# Nanobody mutations against a Leptospira OB-fold protein

The target is the ChsH2 C-terminal OB-fold domain-containing protein from Leptospira ryugenii.

Target sequence: MNTLEWKGTQCKECGFIVAEDVLDCPSCGSSNLESVPIPETGAIYSFTVVHVGFGYMAERAPYILAIIELNPATKLTTVLEDVSDLQKIKIGTQVKLKRIDDQIGPIFSPT

Starting nanobody, numbered sequentially like the target: EVQLVESGGGLVQAGGSLRLSCVASGILFGLYFMAWYRQPPGNERDWVATIEFRIKKYADSVKGRFTVSRDNAKNTLYLQMNSLEPEDTATYYCWDFLNQIWGQGTLVTVSS

Here is the predicted structure of the unmutated complex.
Amino acid sequence: MNTLEWKGTQCKECGFIVAEDVLDCPSCGSSNLESVPIPETGAIYSFTVVHVGFGYMAERAPYILAIIELNPATKLTTVLEDVSDLQKIKIGTQVKLKRIDDQIGPIFSPT
Amino acid sequence: EVQLVESGGGLVQAGGSLRLSCVASGILFGLYFMAWYRQPPGNERDWVATIEFRIKKYADSVKGRFTVSRDNAKNTLYLQMNSLEPEDTATYYCWDFLNQIWGQGTLVTVSS
Repeated sequence: MNTLEWKGTQCKECGFIVAEDVLDCPSCGSSNLESVPIPETGAIYSFTVVHVGFGYMAERAPYILAIIELNPATKLTTVLEDVSDLQKIKIGTQVKLKRIDDQIGPIFSPT
Repeated sequence: EVQLVESGGGLVQAGGSLRLSCVASGILFGLYFMAWYRQPPGNERDWVATIEFRIKKYADSVKGRFTVSRDNAKNTLYLQMNSLEPEDTATYYCWDFLNQIWGQGTLVTVSS
């Protein structure tokens, strides 16, 4: 098993962070970019429960698809794990990086 | 008010290339569960390609010739079509699984 690292991109001109590789900063248009570690904590910005899946993800249903706000400039769409009670998660719930999935990417869990 | 708008279709000679675009608006979760379909004249809509997170899959008839990709910063899904054949003639649609929404389609005609 390889050690998977997930890196984001930070604009050196304006500081905007994107959780994926880009050629130009989507905020200011600069190409002056650097690779940075993805923040490992954040808060649920939005989420939905996928009850019946599609494609390769169908076998993982039901699962929670969430947008995680890692900081004000950086959002990441991923899957949540270790949610024991759906009624106890809400917008603003704190989450932390749990693992890197080689098909999905960074997976988060409630703190 | 989720909308998908395809573009980039047209008339092309066999062996040629086209890149289709699907611009999304109103999408909340990003372009993580998207697909391309096509409808040849007089036929049913057929699956072409799917992109789910890091996983890309293709119908056997297009493997090696077509590539799906996305640019979430531009809310755009792409289909790069190379080595086009007359059998690729169809209206091409993008589809968003999460919202169950189709685009309006873009016509691709491949002449021999």

All structures and binding outcomes here are computational estimates, and none has been measured.

## E52Y+W95I+L98M

What happens if the binder takes tyrosine at CDR2 position 52, with isoleucine and methionine in CDR3?

Prediction: The mutant comes out far behind the starting design and has no reliable pose. Binder Glu52 originally hydrogen-bonds to the backbone of target Tyr56 and Met57, while Trp95 and Leu98 rest on target Phe54 and Leu65, respectively. A bulky phenol probably cannot reproduce the carboxylate's bonds, though the CDR3 mutations may also contribute.

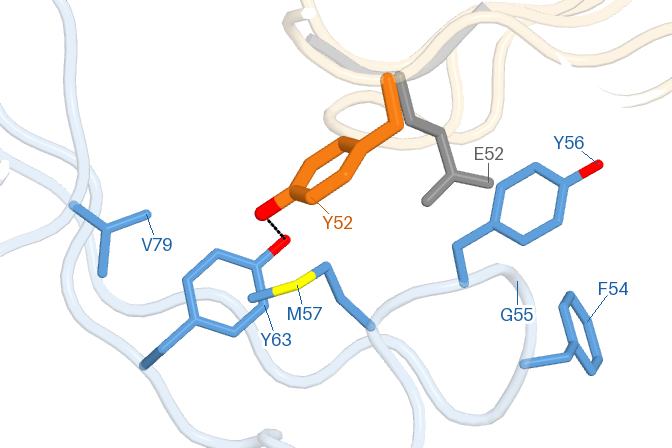
E52Y is shown near target Phe54, Tyr56 and Met57, with the old side chain gray, the new one orange and target residues blue. These views use one predicted model apiece and draw its polar contacts as dashes; the description keeps to bonds found in a majority of the models.

## E52D+F97R

Can the binder use a shorter acid at 52 and arginine in CDR3?

Prediction: Predicted binding is greatly reduced, with no dependable placement. Aspartate keeps the charge but may fall short of the target backbone. Arginine puts a charge where binder Phe97 covered nonpolar target Val50, Gly53 and Phe54.

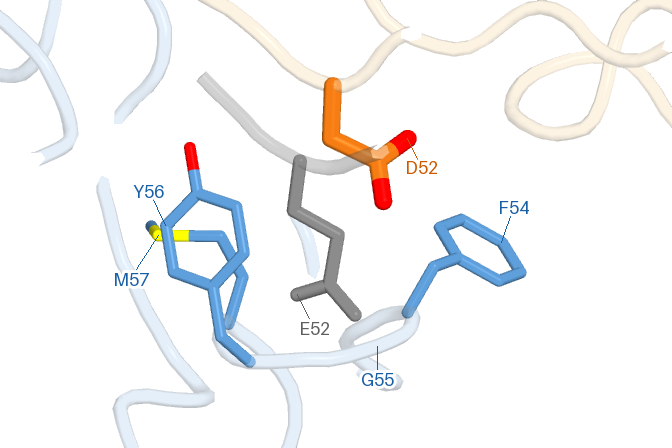
E52D is shown beside target Phe54 through Met57.

## T50D+E52H+L98F

What about aspartate and histidine in CDR2, with a larger hydrophobe in CDR3?

Prediction: This mutant scores below the starting design. The binder shifts, and its His52 keeps a backbone hydrogen bond with target Tyr56, but the bond to Met57 disappears. Asp50 gives up threonine's contact with target Phe54, plausibly because a charge suits that ring poorly. Phe98 leaves target Leu65 and only grazes Val50.

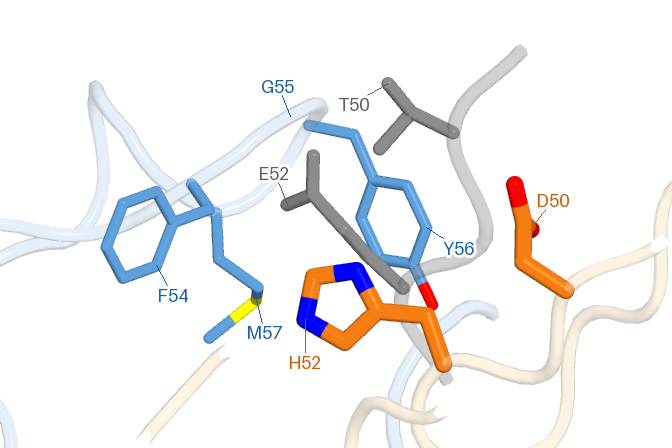
E52H and T50D are shown near target Phe54 through Met57.

## L28Y+R54S+I55V

How does a CDR1 tyrosine fare alongside two smaller CDR2 residues?

Prediction: The combination is predicted to destabilize the complex. Binder Tyr28 loses leucine's contact with target Ile67, and Ser54 lacks arginine's packing and backbone hydrogen bond with target Gln103. Val55 preserves isoleucine's contacts, making it the least likely culprit. The pose shifts, drawing binder Phe29 off target Ser46, Leu65 and Ala66.

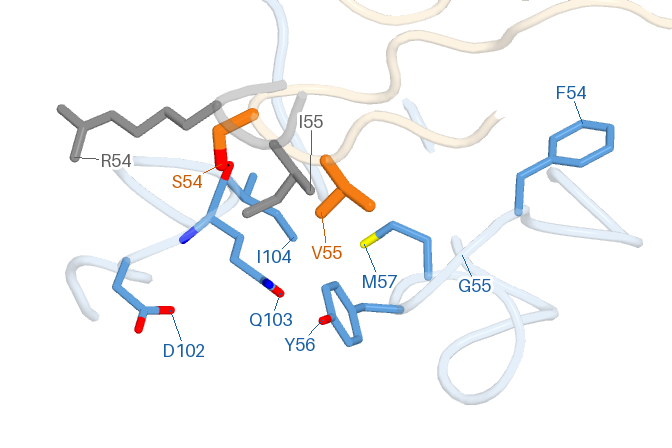
R54S and I55V are shown near target Tyr56, Gln103 and Ile104.

## F33L+T50S+R54F

Suppose CDR1 position 33 and CDR2 position 50 shrink while 54 becomes aromatic. What follows?

Prediction: The mutant comes out ahead and becomes the current lead. Binder Phe54 keeps the backbone hydrogen bond with target Gln103 and extends its packing to Trp6, Ile104 and Gly105. Binder Leu33 trades target Met57, Tyr63 and Leu65 for target Phe54, which Ser50 touches as threonine did. The new ring's nonpolar coverage is a plausible reason for the gain, but the mutations arrive together and all are carried forward.

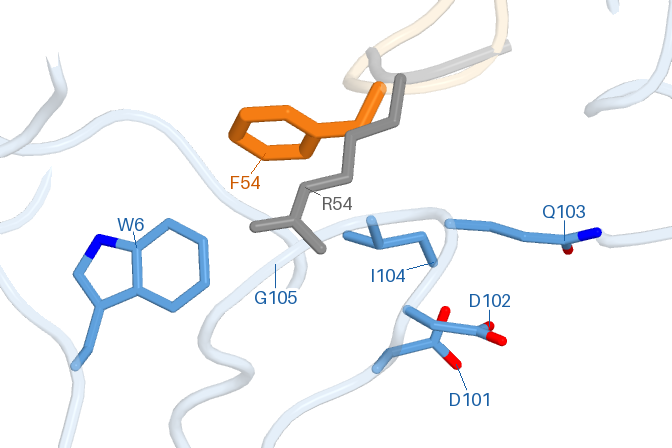
R54F is shown beside target Trp6, Gln103, Ile104 and Gly105.

## F53M+L98P

Can methionine replace a CDR2 ring while proline enters CDR3?

Prediction: The mutant falls far below the current lead, without a convincing pose. Binder Phe53 had nestled among target Met57, Tyr63, Leu65, Val79 and Ile104, a hydrophobic patch that flexible methionine may fill poorly. Proline removes the leucine touching target Leu65 and could distort CDR3.

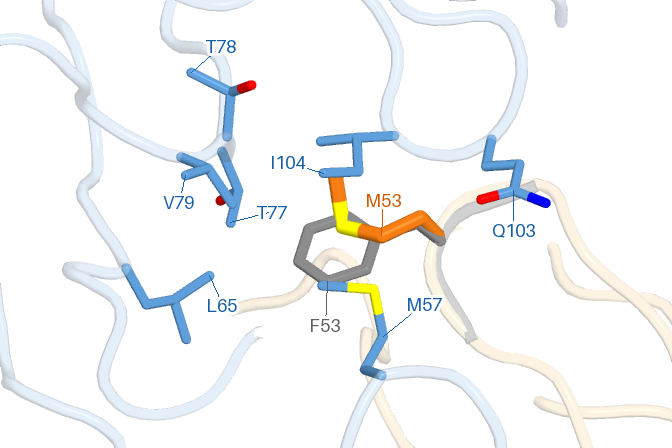
F53M, overlaid on the earlier design's pose, is shown near target Met57, Leu65, Val79 and Ile104.

## E52R+F97V+L98V

What if the binder reverses the charge at 52 and takes two CDR3 valines?

Prediction: A large drop in predicted binding follows, and the pose is uncertain. Arginine cannot accept hydrogen bonds from backbone NH groups as glutamate can. The short valines may also miss target Val52, Gly53 and Phe54, which binder Phe97 covered, and Leu65, which Leu98 reached.

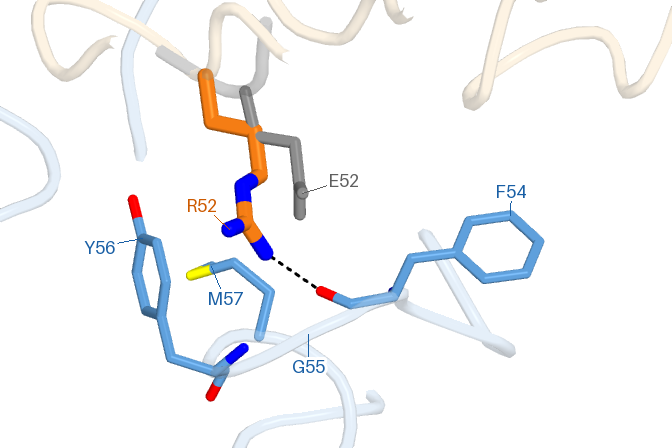
E52R is shown beside target Phe54 through Met57.

## F54V+F97W+L98R

Does it help to shrink binder position 54, enlarge 97 and charge 98?

Prediction: The complex is predicted to be strongly destabilized, with no trustworthy arrangement. Valine offers less surface to target Trp6, tryptophan may crowd target Gly53 and Phe54, and arginine seems ill suited to nonpolar target Leu65. Any of these could be responsible.

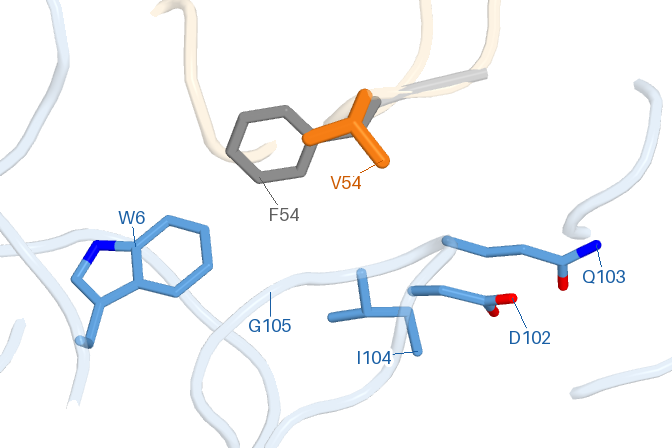
F54V, overlaid on the earlier design's pose, is shown near target Trp6 and Gln103 through Gly105.

## F29Y+Y32N+I55N

How does the interface respond to a hydroxyl and an asparagine in CDR1, plus an asparagine in CDR2?

Prediction: Predicted binding is reduced. Binder Tyr29 keeps phenylalanine's packing and gains hydrogen bonds to target Ser46 and the Phe47 backbone, but loses the backbone bond with Thr77. Asn32 drops tyrosine's bond to target Glu20 and hardly reaches Thr77, while Asn55 loses isoleucine's contact with target Tyr56. The new bonds apparently do not offset these losses.

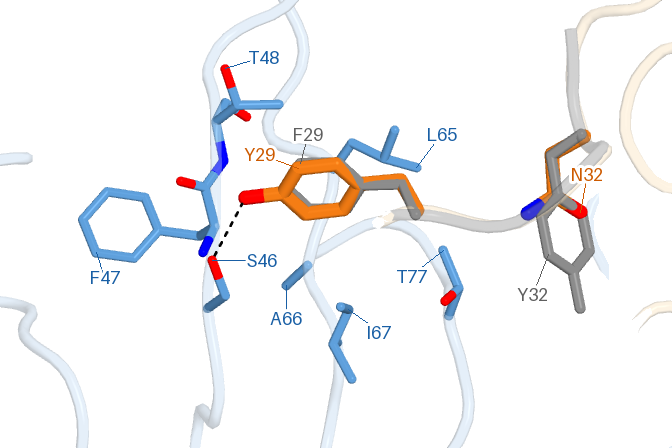
F29Y and Y32N are shown near target Ser46, Phe47, Ile67 and Thr77.

## Y32W+E52G+F97Y

Can the binder do without a side chain at 52 if its rings at 32 and 97 grow?

Prediction: This mutant ends up far behind, and its placement is unresolved. Glycine removes the carboxylate that bonded to the backbone of target Tyr56 and Met57. Tryptophan lacks the hydroxyl that tyrosine could offer target Glu20, and Tyr97 adds polarity where phenylalanine met target Val52 and Phe54.

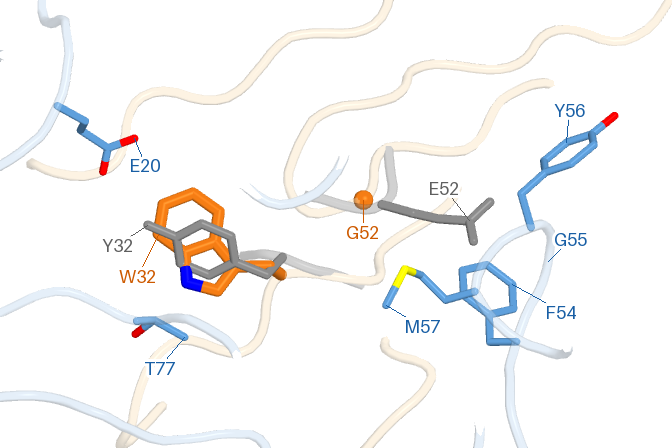
E52G and Y32W, overlaid on the earlier design's pose, are shown with target Glu20, Tyr56, Met57 and Thr77.

## M34Y+E52W+K57I

What does tryptophan at 52 do alongside mutations at the interface's edge?

Prediction: The mutant scores far below the current lead and finds no credible pose. Binder Met34 in CDR1 only brushed target Phe54, and Lys57 in CDR2 had no consistent contact. Suspicion therefore falls on losing Glu52's hydrogen bonds, although tyrosine at 34 could disturb the nanobody's own core.

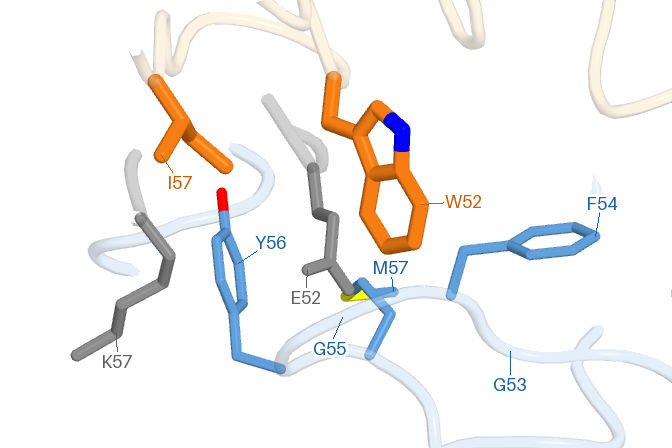
E52W and K57I are shown near target Gly53 through Met57.

## Y32P+F97I

What comes of replacing binder rings in CDR1 and CDR3 with proline and isoleucine?

Prediction: The pair comes out behind. Binder Pro32 still touches target Thr77 but cannot bond to Glu20. Ile97 loses target Val52 and Gly53 and only skims Phe54, perhaps because it branches close to the backbone. The pose shifts, giving binder Phe54 new neighbors but separating binder Leu28 from target Ile67.

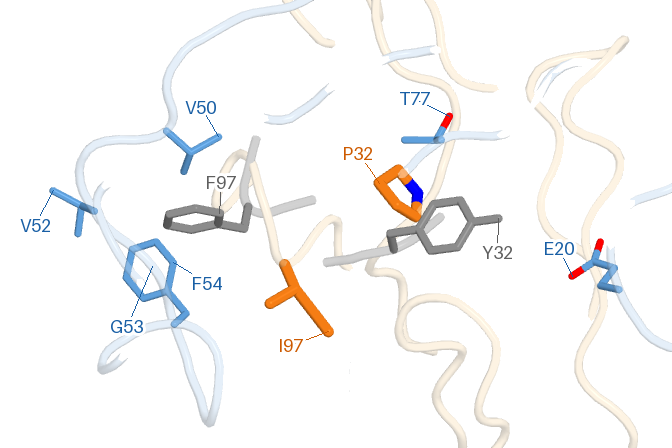
F97I and Y32P are shown with target Glu20, Val52, Phe54 and Thr77.

## F53L+I55E

Will CDR2 accept leucine at 53 and glutamate at 55?

Prediction: Predicted binding is sharply reduced, leaving the pose in doubt. Leucine may underfill the patch around target Leu65 and Val79 that binder Phe53 occupied. Glutamate brings a charge where binder Ile55 lay against target Tyr56 and Gln103.

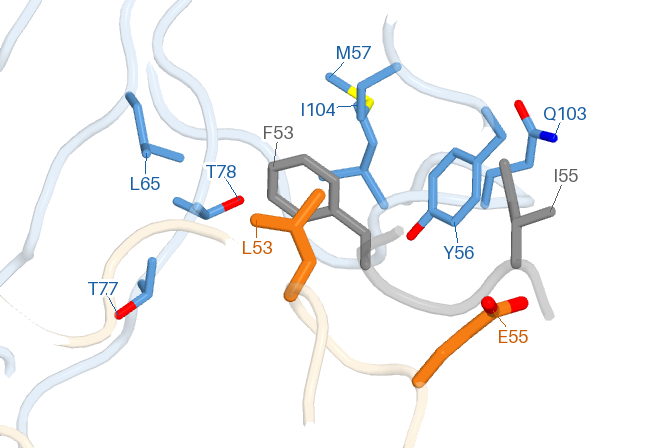
F53L and I55E are shown near target Tyr56, Leu65, Gln103 and Ile104.

## L28S+L33F+F97E

What if the binder regains Phe33 while positions 28 and 97 turn polar?

Prediction: The mutant lands far behind, with no settled pose. Serine removes the hydrophobe touching target Ile67, and glutamate replaces a ring against nonpolar target Val52 and Phe54. These seem likelier causes than Phe33, which the starting design accommodated.

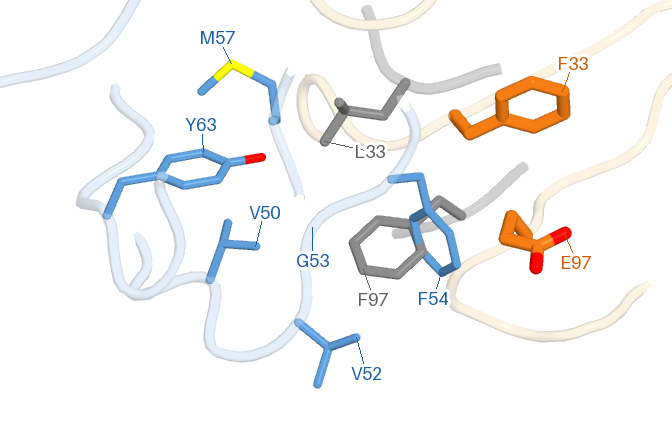
F97E and L33F are shown near target Val52, Phe54, Met57 and Tyr63.

## F54Y+F97L

How do tyrosine at CDR2 position 54 and leucine at CDR3 position 97 compare with the phenylalanines they replace?

Prediction: Predicted binding is improved, and both mutations pass into the current lead. Binder Tyr54 keeps the ring's contacts, including target Trp6 and the backbone bond with Gln103. Leu97 still covers target Val52, Gly53 and Phe54. Elsewhere, binder Leu98 moves from target Leu65 to Val50, and Tyr32 loses its bond to target Glu20. These contacts do not explain the gain or show which mutation supplies it.

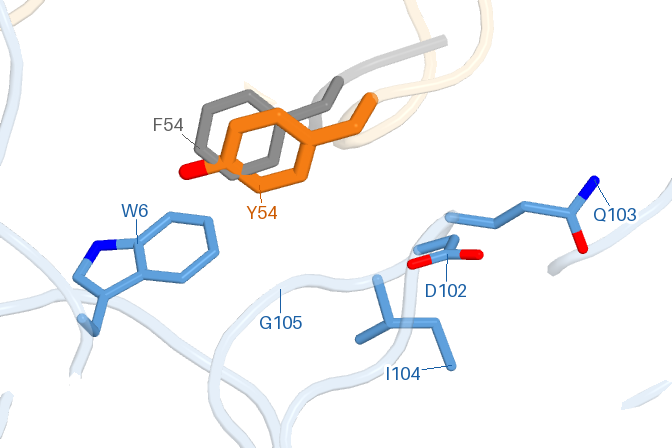
F54Y is shown beside target Trp6 and Gln103 through Gly105.

## L28S+Y54R+L97E

What happens with serine at binder position 28, arginine back at 54 and glutamate at 97?

Prediction: The trio is predicted to destabilize the complex severely, and no reliable pose emerges. Arginine did not pack against target Trp6 in the starting design, whereas tyrosine does. Serine and glutamate again replace hydrophobes facing target Ile67 and Phe54, consistent with a preference for nonpolar residues there.

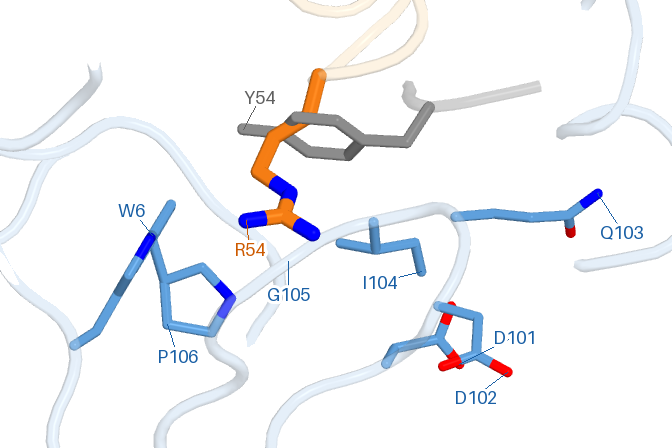
Y54R is shown near target Trp6, Asp102, Gln103 and Ile104.

## L33I+F53V

Do beta-branched side chains suit binder positions 33 and 53?

Prediction: This mutant scores far below the current lead. Binder Ile33 adds target Val50 and Leu65 to its Phe54 contact, but Val53 keeps only Val79 from the patch phenylalanine filled. Binder Glu52 gains a hydrogen bond to target Tyr63 while losing the one to Met57, and Tyr54 loses its backbone bond with target Gln103. The ring at 53 may help hold CDR2 in position.

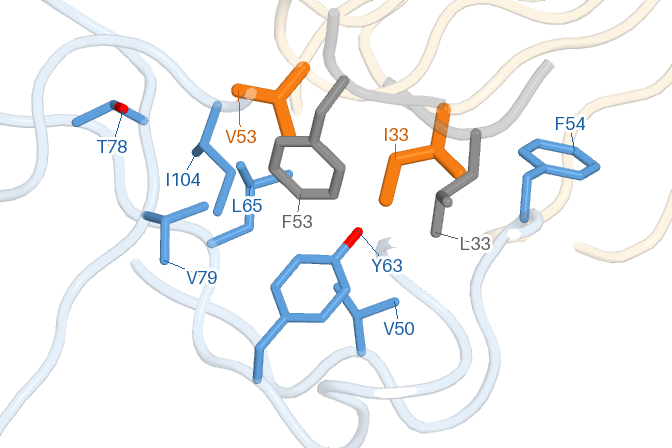
F53V and L33I are shown among target Val50, Phe54, Leu65 and Val79.

## L28W+Y32G+L33I

Can CDR1 take tryptophan, glycine and isoleucine together?

Prediction: Predicted binding is heavily reduced, and the pose cannot be trusted. Tryptophan may be too bulky where binder Leu28 met target Ile67. Glycine removes the ring resting on target Thr77 and may loosen the loop, while isoleucine reshapes the side chain facing target Phe54.

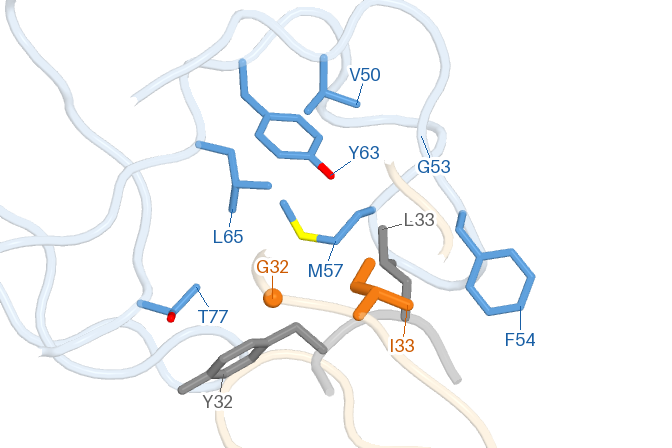
L33I and Y32G are shown near target Phe54, Leu65 and Thr77.

## What this target wants from a binder

The best design carries F33L+T50S+R54Y+F97L. It comes out far ahead of the start in the prediction, with a modelled interface of moderate confidence.

Final sequence: EVQLVESGGGLVQAGGSLRLSCVASGILFGLYLMAWYRQPPGNERDWVASIEFYIKKYADSVKGRFTVSRDNAKNTLYLQMNSLEPEDTATYYCWDLLNQIWGQGTLVTVSS

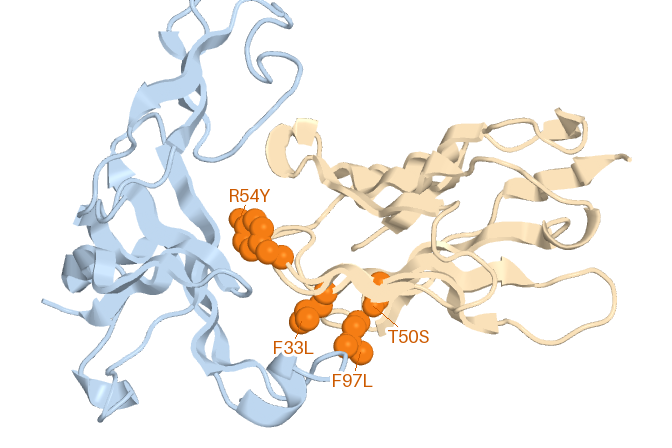
The final complex is shown with the target pale blue, the binder pale orange and side chains that differ from the start as orange spheres.

The predictions favor a largely hydrophobic interface held by a few backbone hydrogen bonds. In CDR2, they favor Glu52, which finally bonds to the backbone of target Phe54 and Met57, and Phe53, which fills the patch around target Leu65 and Val79. Every mutant replacing either comes out behind, though always with other mutations present. Binder position 54 appears best served by phenylalanine or tyrosine against target Trp6, with its backbone bonded to Gln103, and 55 by a hydrophobe against target Tyr56.

In CDR1, the predictions favor Leu28 against target Ile67, Tyr32 against Thr77, and Phe29 on the strands spanning Ser46 to Thr48 and Leu65 to Ile67. Binder Leu33, Ala35, Ser50, Trp95 and Leu97 surround target Phe54, while Leu98 meets target Val50.

The predictions disfavor charges at binder positions 50, 55, 97 and 98, small side chains at 32, 53 and 54, and bulky rings at 28. Because every mutant combines mutations, each of these preferences remains an inference.